The target is an anti-sigma factor antagonist from Thermodesulfobacteriota.

Target sequence: MDFESKSVGKVVTIKATGRMDAVTAPTFEQECMRWVEKGNVDLIVDFSGLEYISSAGLRIILGVGKKLKAQGGSLTFGGMSAMVKEVFDISGFASIFPVHDSVEAALAAK

Starting nanobody, numbered sequentially: QVKLEESGGGSVQTGGSLRLTCAASGRTYRIEAMGWFRQAPGKEREFVSGILWDLDNTGYADSVKGRFTISRDNAKNTVDLQMNSLKPEDTAIYYCAAVFVDYSSSPPRYYKYWGQGTQVTVSS

Structure prediction before any mutation:
Amino acid sequence: MDFESKSVGKVVTIKATGRMDAVTAPTFEQECMRWVEKGNVDLIVDFSGLEYISSAGLRIILGVGKKLKAQGGSLTFGGMSAMVKEVFDISGFASIFPVHDSVEAALAAK
Amino acid sequence: QVKLEESGGGSVQTGGSLRLTCAASGRTYRIEAMGWFRQAPGKEREFVSGILWDLDNTGYADSVKGRFTISRDNAKNTVDLQMNSLKPEDTAIYYCAAVFVDYSSSPPRYYKYWGQGTQVTVSS
């Protein structure tokens, strides 16, 4: 699982490519927390390269979201595939986390 | 074939309660998520409540928080929606939806199914 991360104004964008499962999801958490330790608490996750997410991956996302909220920040998503979006929609994640069609749309909403 | 069957709909007065059940039957892959949506006359279908199957994580629309409770039964492949303190605004057709995952492929495949809906009517 690979990450491309950068600062864009006051937010950080993190592109995650590959599969997010029990083995790889902790590395996503570590990448998020690396930016938080630098003082960044508003993260936009680009899932356009995400092929699959498991229950373990979804659990990690909930945990990261809670940590960011506790620090006055936010976790936002963009670019997810139709299949991943269906899981977010039906599970109620879309009612917890802002979801946009693209990272560009998520940035514009900031 | 996978089928989702809703039951428990009906008519109640304001302040009443109903319990909806959605049962998954047929050849089923692993359930990833199940949830409830509703569509009132002249409105778009909206999310009501959902649950991540293995995590037992629940979500609710703001309009139903504190009044509705979603729960699941792994053994029966069912999800229930307990609806309390019902209001006329809750009148709608309630649809069950589910996402199943097929781990036999790489990457795993997701499949979405909808139930046919059950009417809930809340009178003044």

All structures and effects here are computed predictions, and none has been confirmed by experiment.

Q: The starting design is the first incumbent. Its CDR2 residues L52, L55 and N57 rest against target L58/S91/F93, L58/R59 and L62, respectively. What do L52S, L55Q and N57R do together?

A: Predicted binding is much weaker, and the incumbent stays. No reliable complex emerges, perhaps because a largely hydrophobic patch loses its leucine partners.

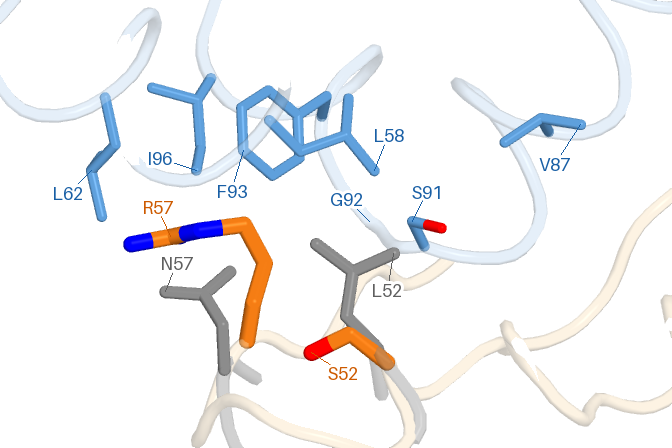
N57R and L52S near target L58, L62 and F93, with old side chains gray, new ones orange and target residues blue. Here and below, any dashes link polar atoms that lie close in one sampled model; a bond that most other predictions lack is treated as absent in the text.

Q: Binder N57 touches only target L62. How does N57F fare?

A: It is predicted to be highly advantageous and becomes the incumbent. The ring keeps target L62 and adds G92, F93 and I96, probably covering hydrophobic surface that the small polar asparagine left exposed.

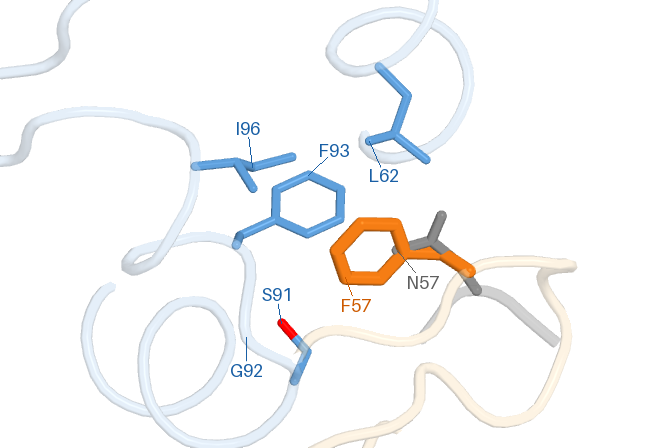
N57F beside target L62, G92, F93 and I96.

Q: Binder F57 now spans that patch. What about F57L?

A: Predicted binding is much weaker, so F57 stays. Leucine reaches only target L62, suggesting that hydrophobicity is insufficient without the ring's size and shape.

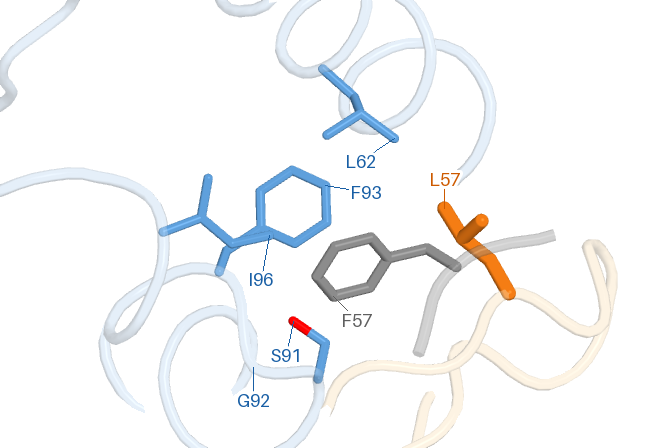
F57L beside target L62, F93 and I96.

Q: Binder L52 contacts target L58, S91 and F93, while CDR3's A98 and P107 graze target I90 and R19, respectively. What follows from L52Y, A98L and P107Y?

A: The variant is predicted to be severely damaging and is dropped. The tyrosine at 52 gains target S55 and V87 but loses F93, possibly fitting poorly, and the other new residues find no lasting contact.

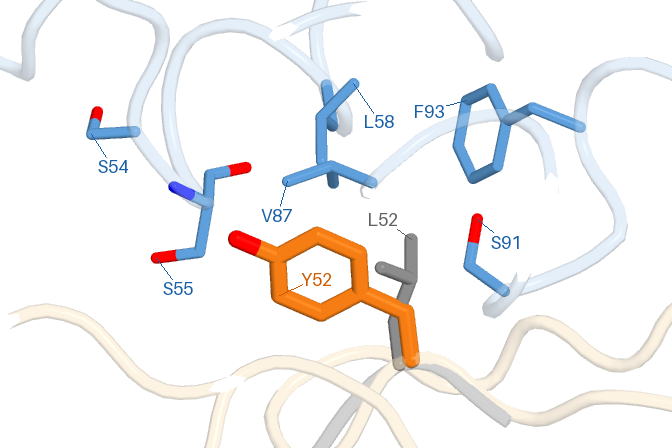
L52Y among target S55, L58, V87, S91 and F93.

Q: Binder A33 touches target S91, and G50 brushes I90 and S91. Binder Y110 lies against target Y52, M83 and V87 and hydrogen-bonds to I53's backbone. What of A33V, G50A and Y110L?

A: Predicted binding is far weaker, and the incumbent holds. L110 loses target V87 and the backbone bond. V33 and A50 both meet target S91 and may crowd binder L52, which loses S91 and F93.

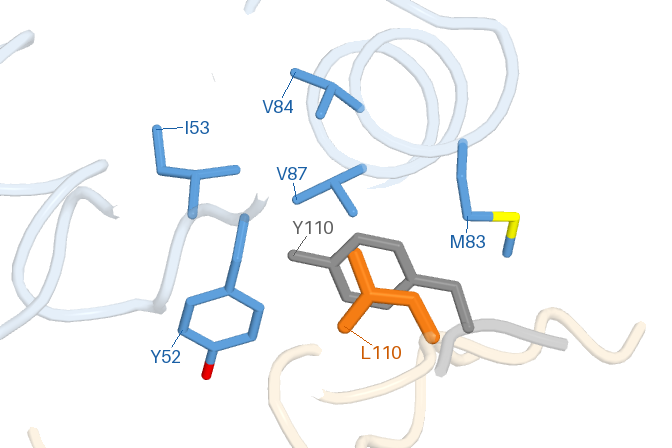
Y110L near target Y52, I53, M83 and V87.

Q: Binder V101 skims target Y52, P107 skims R19, and Y110 retains its contacts. How do V101I, P107R and Y110N compare?

A: Predicted binding is stronger, making this the incumbent. I101 settles against target Y52 and S54, and R107 forms a salt bridge with target E51 despite the nearby positive R19. N110 preserves the tyrosine's contacts, including the backbone bond, so a ring seems unnecessary there. No change can be credited alone.

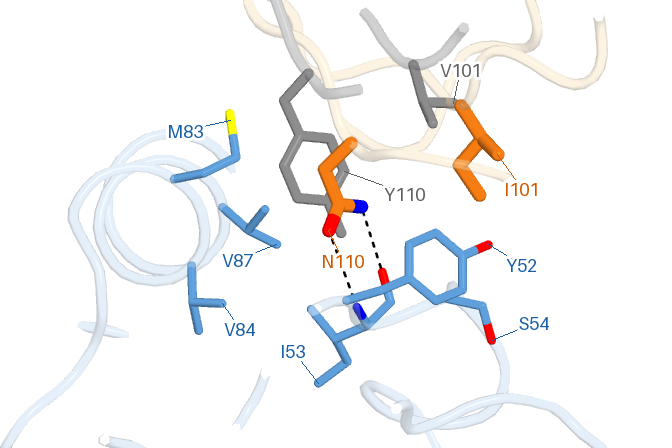
Y110N and V101I near target Y52, I53, S54 and V87.

Q: Binder L52 touches target S91 and F93, R107 pairs with E51, and R109 grazes R19 and Y52. What happens with L52H, R107Y and R109Y?

A: The combination is predicted to be damaging and is discarded. H52 trades target F93 for L58, Y107 lacks the salt bridge, and Y109 makes no steady contact. Losing F93 or the charge pair could explain this.

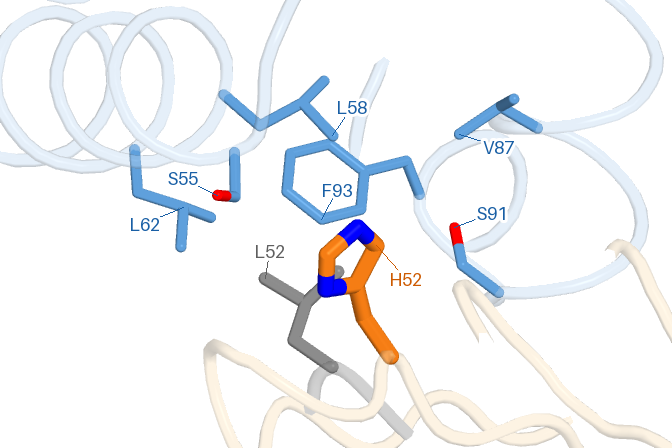
L52H near target L58, S91 and F93.

Q: Binder L55 leans on target L58 and R59. What is the effect of L55V?

A: It is predicted to be tolerated, with little difference, and the incumbent remains. Valine touches target S55 and R59, so leucine's extra reach appears dispensable.

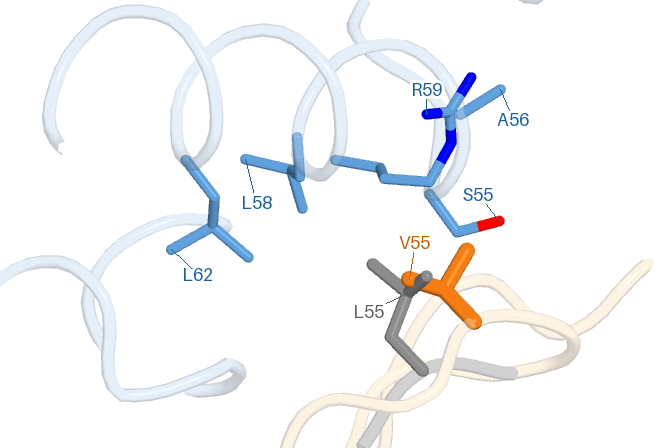
L55V beside target S55, L58 and R59.

Q: Binder G35, in CDR1, just reaches target I90, while L55 meets L58 and R59, and R107 pairs with E51. What about G35K, L55K and R107K?

A: Predicted binding is much weaker, and the variant is rejected. The nanobody docks differently, with K35 pairing with target E86, K55 against target Y52 and K107 disengaged. Lysine may be too long for position 35 or too positive beside target R59.

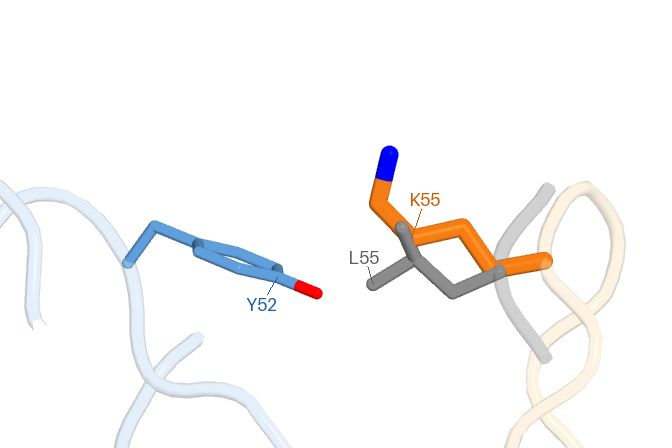
L55K and target Y52, with the old binder overlaid on the new pose.

Q: Binder A33 sits against target S91, L55 against L58 and R59, and R107 against R19 and E51. How do A33S, L55Q and R107Y fare?

A: They are predicted to be highly damaging and are not kept. The new residues hydrogen-bond to target S91, R59 and E51, respectively. These bonds apparently cannot replace the salt bridge and the lost contacts with target L58 and G92.

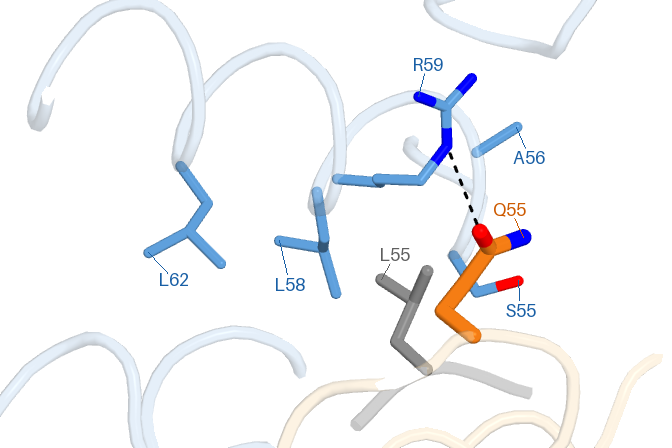
L55Q beside target S55, L58 and R59.

Q: Binder F57 covers target L62, G92, F93 and I96, with L55 and R107 placed as before. What results from L55F, F57S and R107I?

A: Predicted binding is far weaker, leaving the incumbent in place. F55 touches target S55, A56 and R59, but S57 hardly reaches L62 and I107 disengages. A ring at 55 does not seem to compensate for these losses.

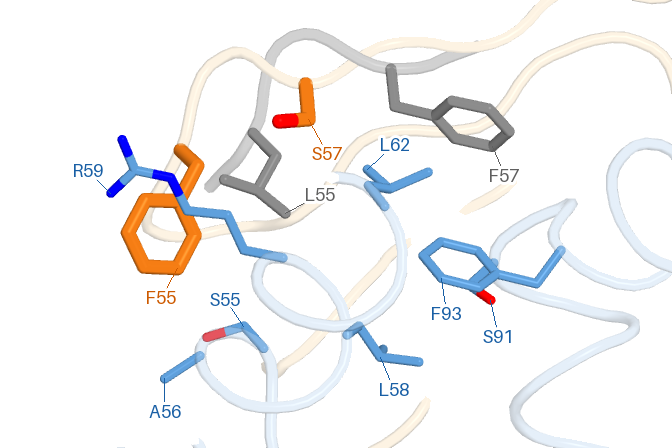
L55F and F57S near target S55, R59, L62 and F93.

Q: Binder L55 touches target L58 and R59, V99 meets V87 and I90, and K112 contacts M83 and forms a salt bridge with E86. What do L55V, V99I and K112A do?

A: They are predicted to be advantageous and give a new incumbent. V55 keeps target R59, I99 adds E86, and A112 touches E86 without a salt bridge. Binder framework residue W114 now hydrogen-bonds to E86 and rests on I90, perhaps using space the lysine vacates. Since L55V alone was neutral, the CDR3 changes probably supply the gain.

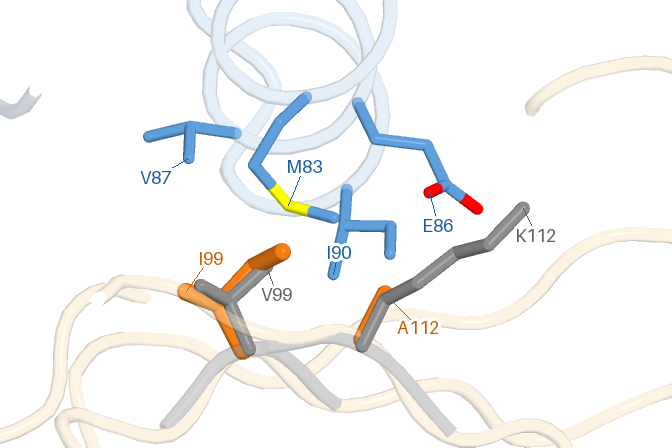
V99I and K112A near target M83, E86, V87 and I90.

Q: Binder D54 brushes target S55 and R59, S105 has no stable contact, and R109 brushes R19 and Y52. What of D54E, S105G and R109V?

A: The variant is predicted to be tolerated, without displacing the incumbent. E54 adds a backbone hydrogen bond with target R59, while G105 and V109 stay peripheral, which may explain the lack of effect.

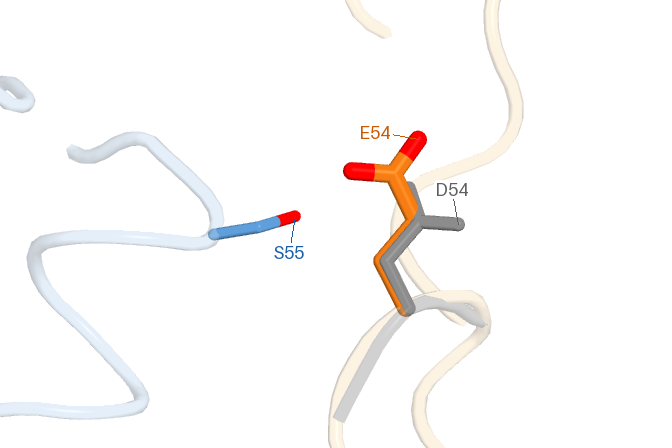
D54E beside target S55.

Q: Binder L52 and F57 together cover the patch around target L58, L62 and F93, and Y111 grazes M83. How do L52Y, F57V and Y111W compare?

A: Predicted binding is much weaker, and they are dropped. No dependable pose is found. Losing the ring at 57 is a likely contributor, given F57L.

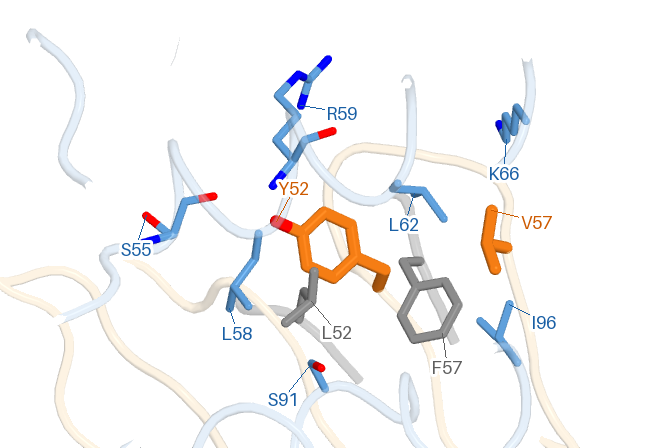
L52Y and F57V near target L58, L62, S91 and I96.

Q: Binder G35 is close to target I90, and D54 to S55 and R59. Binder P108 lies against target Y52 and makes a backbone hydrogen bond with R19. What follows from G35L, D54R and P108S?

A: They are predicted to be severely damaging, so the incumbent stands. Without a trustworthy pose, crowding at 35, repulsion from target R59 and a looser CDR3 are only possible causes.

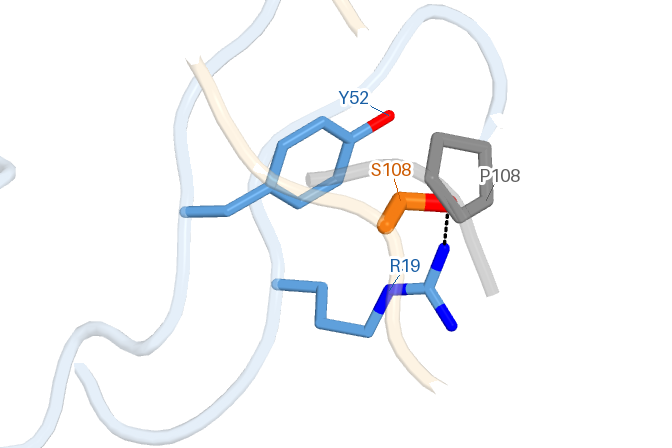
P108S near target R19 and Y52.

Q: Binder V55 touches target R59, R107 pairs with E51, and P108 meets R19 and Y52. What about V55Q, R107E and P108Y?

A: Predicted binding is far weaker, and the variant is set aside. Q55 touches target S55 and R59, E107 forfeits the salt bridge, and Y108 keeps the backbone bond but leaves target Y52. Those CDR3 losses plausibly contribute.

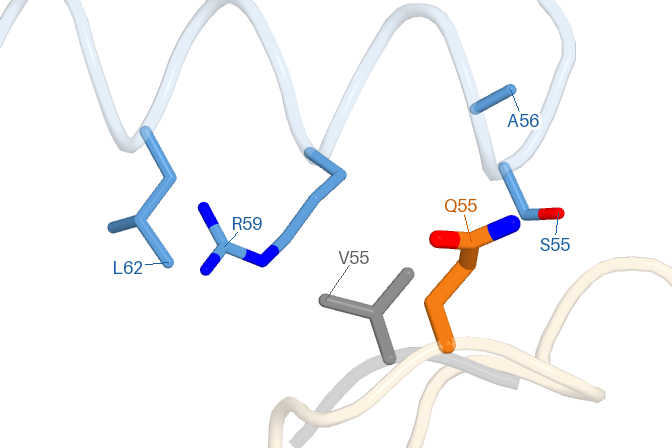
V55Q beside target S55, A56 and R59.

Q: Binder Y111 lightly touches target M83. What does Y111A do?

A: It is predicted to be tolerated, and the incumbent is unchanged. Alanine grazes M83 too, suggesting that the ring adds little.

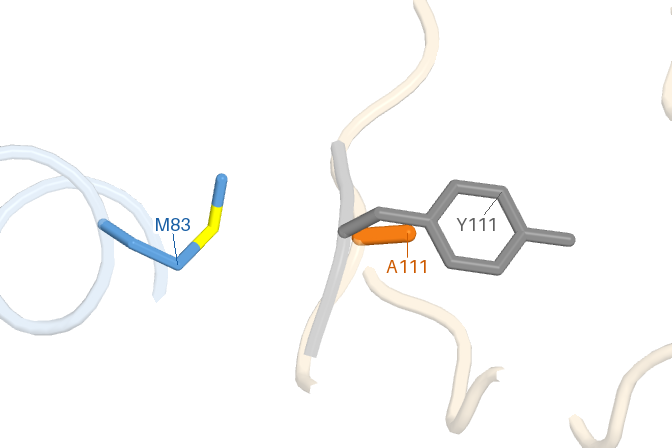
Y111A beside target M83.

The best design carries L55V, N57F, V99I, V101I, P107R, Y110N and K112A. Its modelled interface is confident, and its predicted binding is much stronger than the starting design's.

Final sequence: QVKLEESGGGSVQTGGSLRLTCAASGRTYRIEAMGWFRQAPGKEREFVSGILWDVDFTGYADSVKGRFTISRDNAKNTVDLQMNSLKPEDTAIYYCAAIFIDYSSSRPRNYAYWGQGTQVTVSS

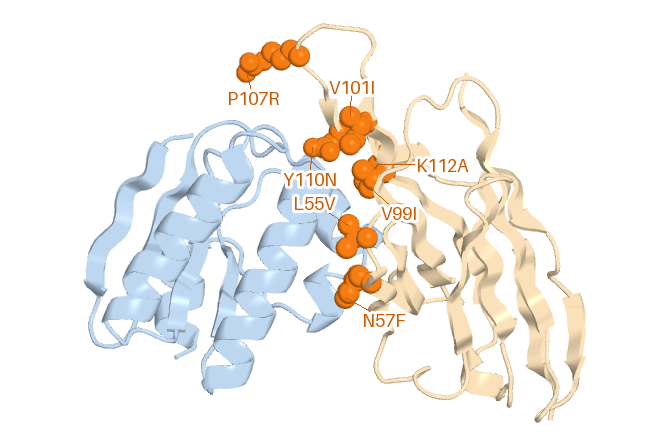
The final complex, with the target pale blue, the binder pale orange and side chains differing from the start as orange spheres.

The predictions favor a binder that covers the target's hydrophobic helical surface. The clearest preference is phenylalanine at binder 57, over target L62, G92, F93 and I96. Beside it, leucine at 52 meets target L58, S91 and F93, and either leucine or valine serves at 55. Binder F37, A97, I99 and W114 surround target I90, with alanine at 112 apparently leaving room.

Along the target's loops, the favored combination is isoleucine at binder 101 and proline at 108 against Y52, arginine at 107 pairing with E51, and a side chain at 110 that can hydrogen-bond to I53's backbone. Binder 105, 109 and 111 appear permissive.

The predictions argue most directly against shrinking binder 57. On the less certain evidence of combined changes, they also disfavor replacing L52 or R107, enlarging G35, and putting polar residues at 55, even when new hydrogen bonds appear.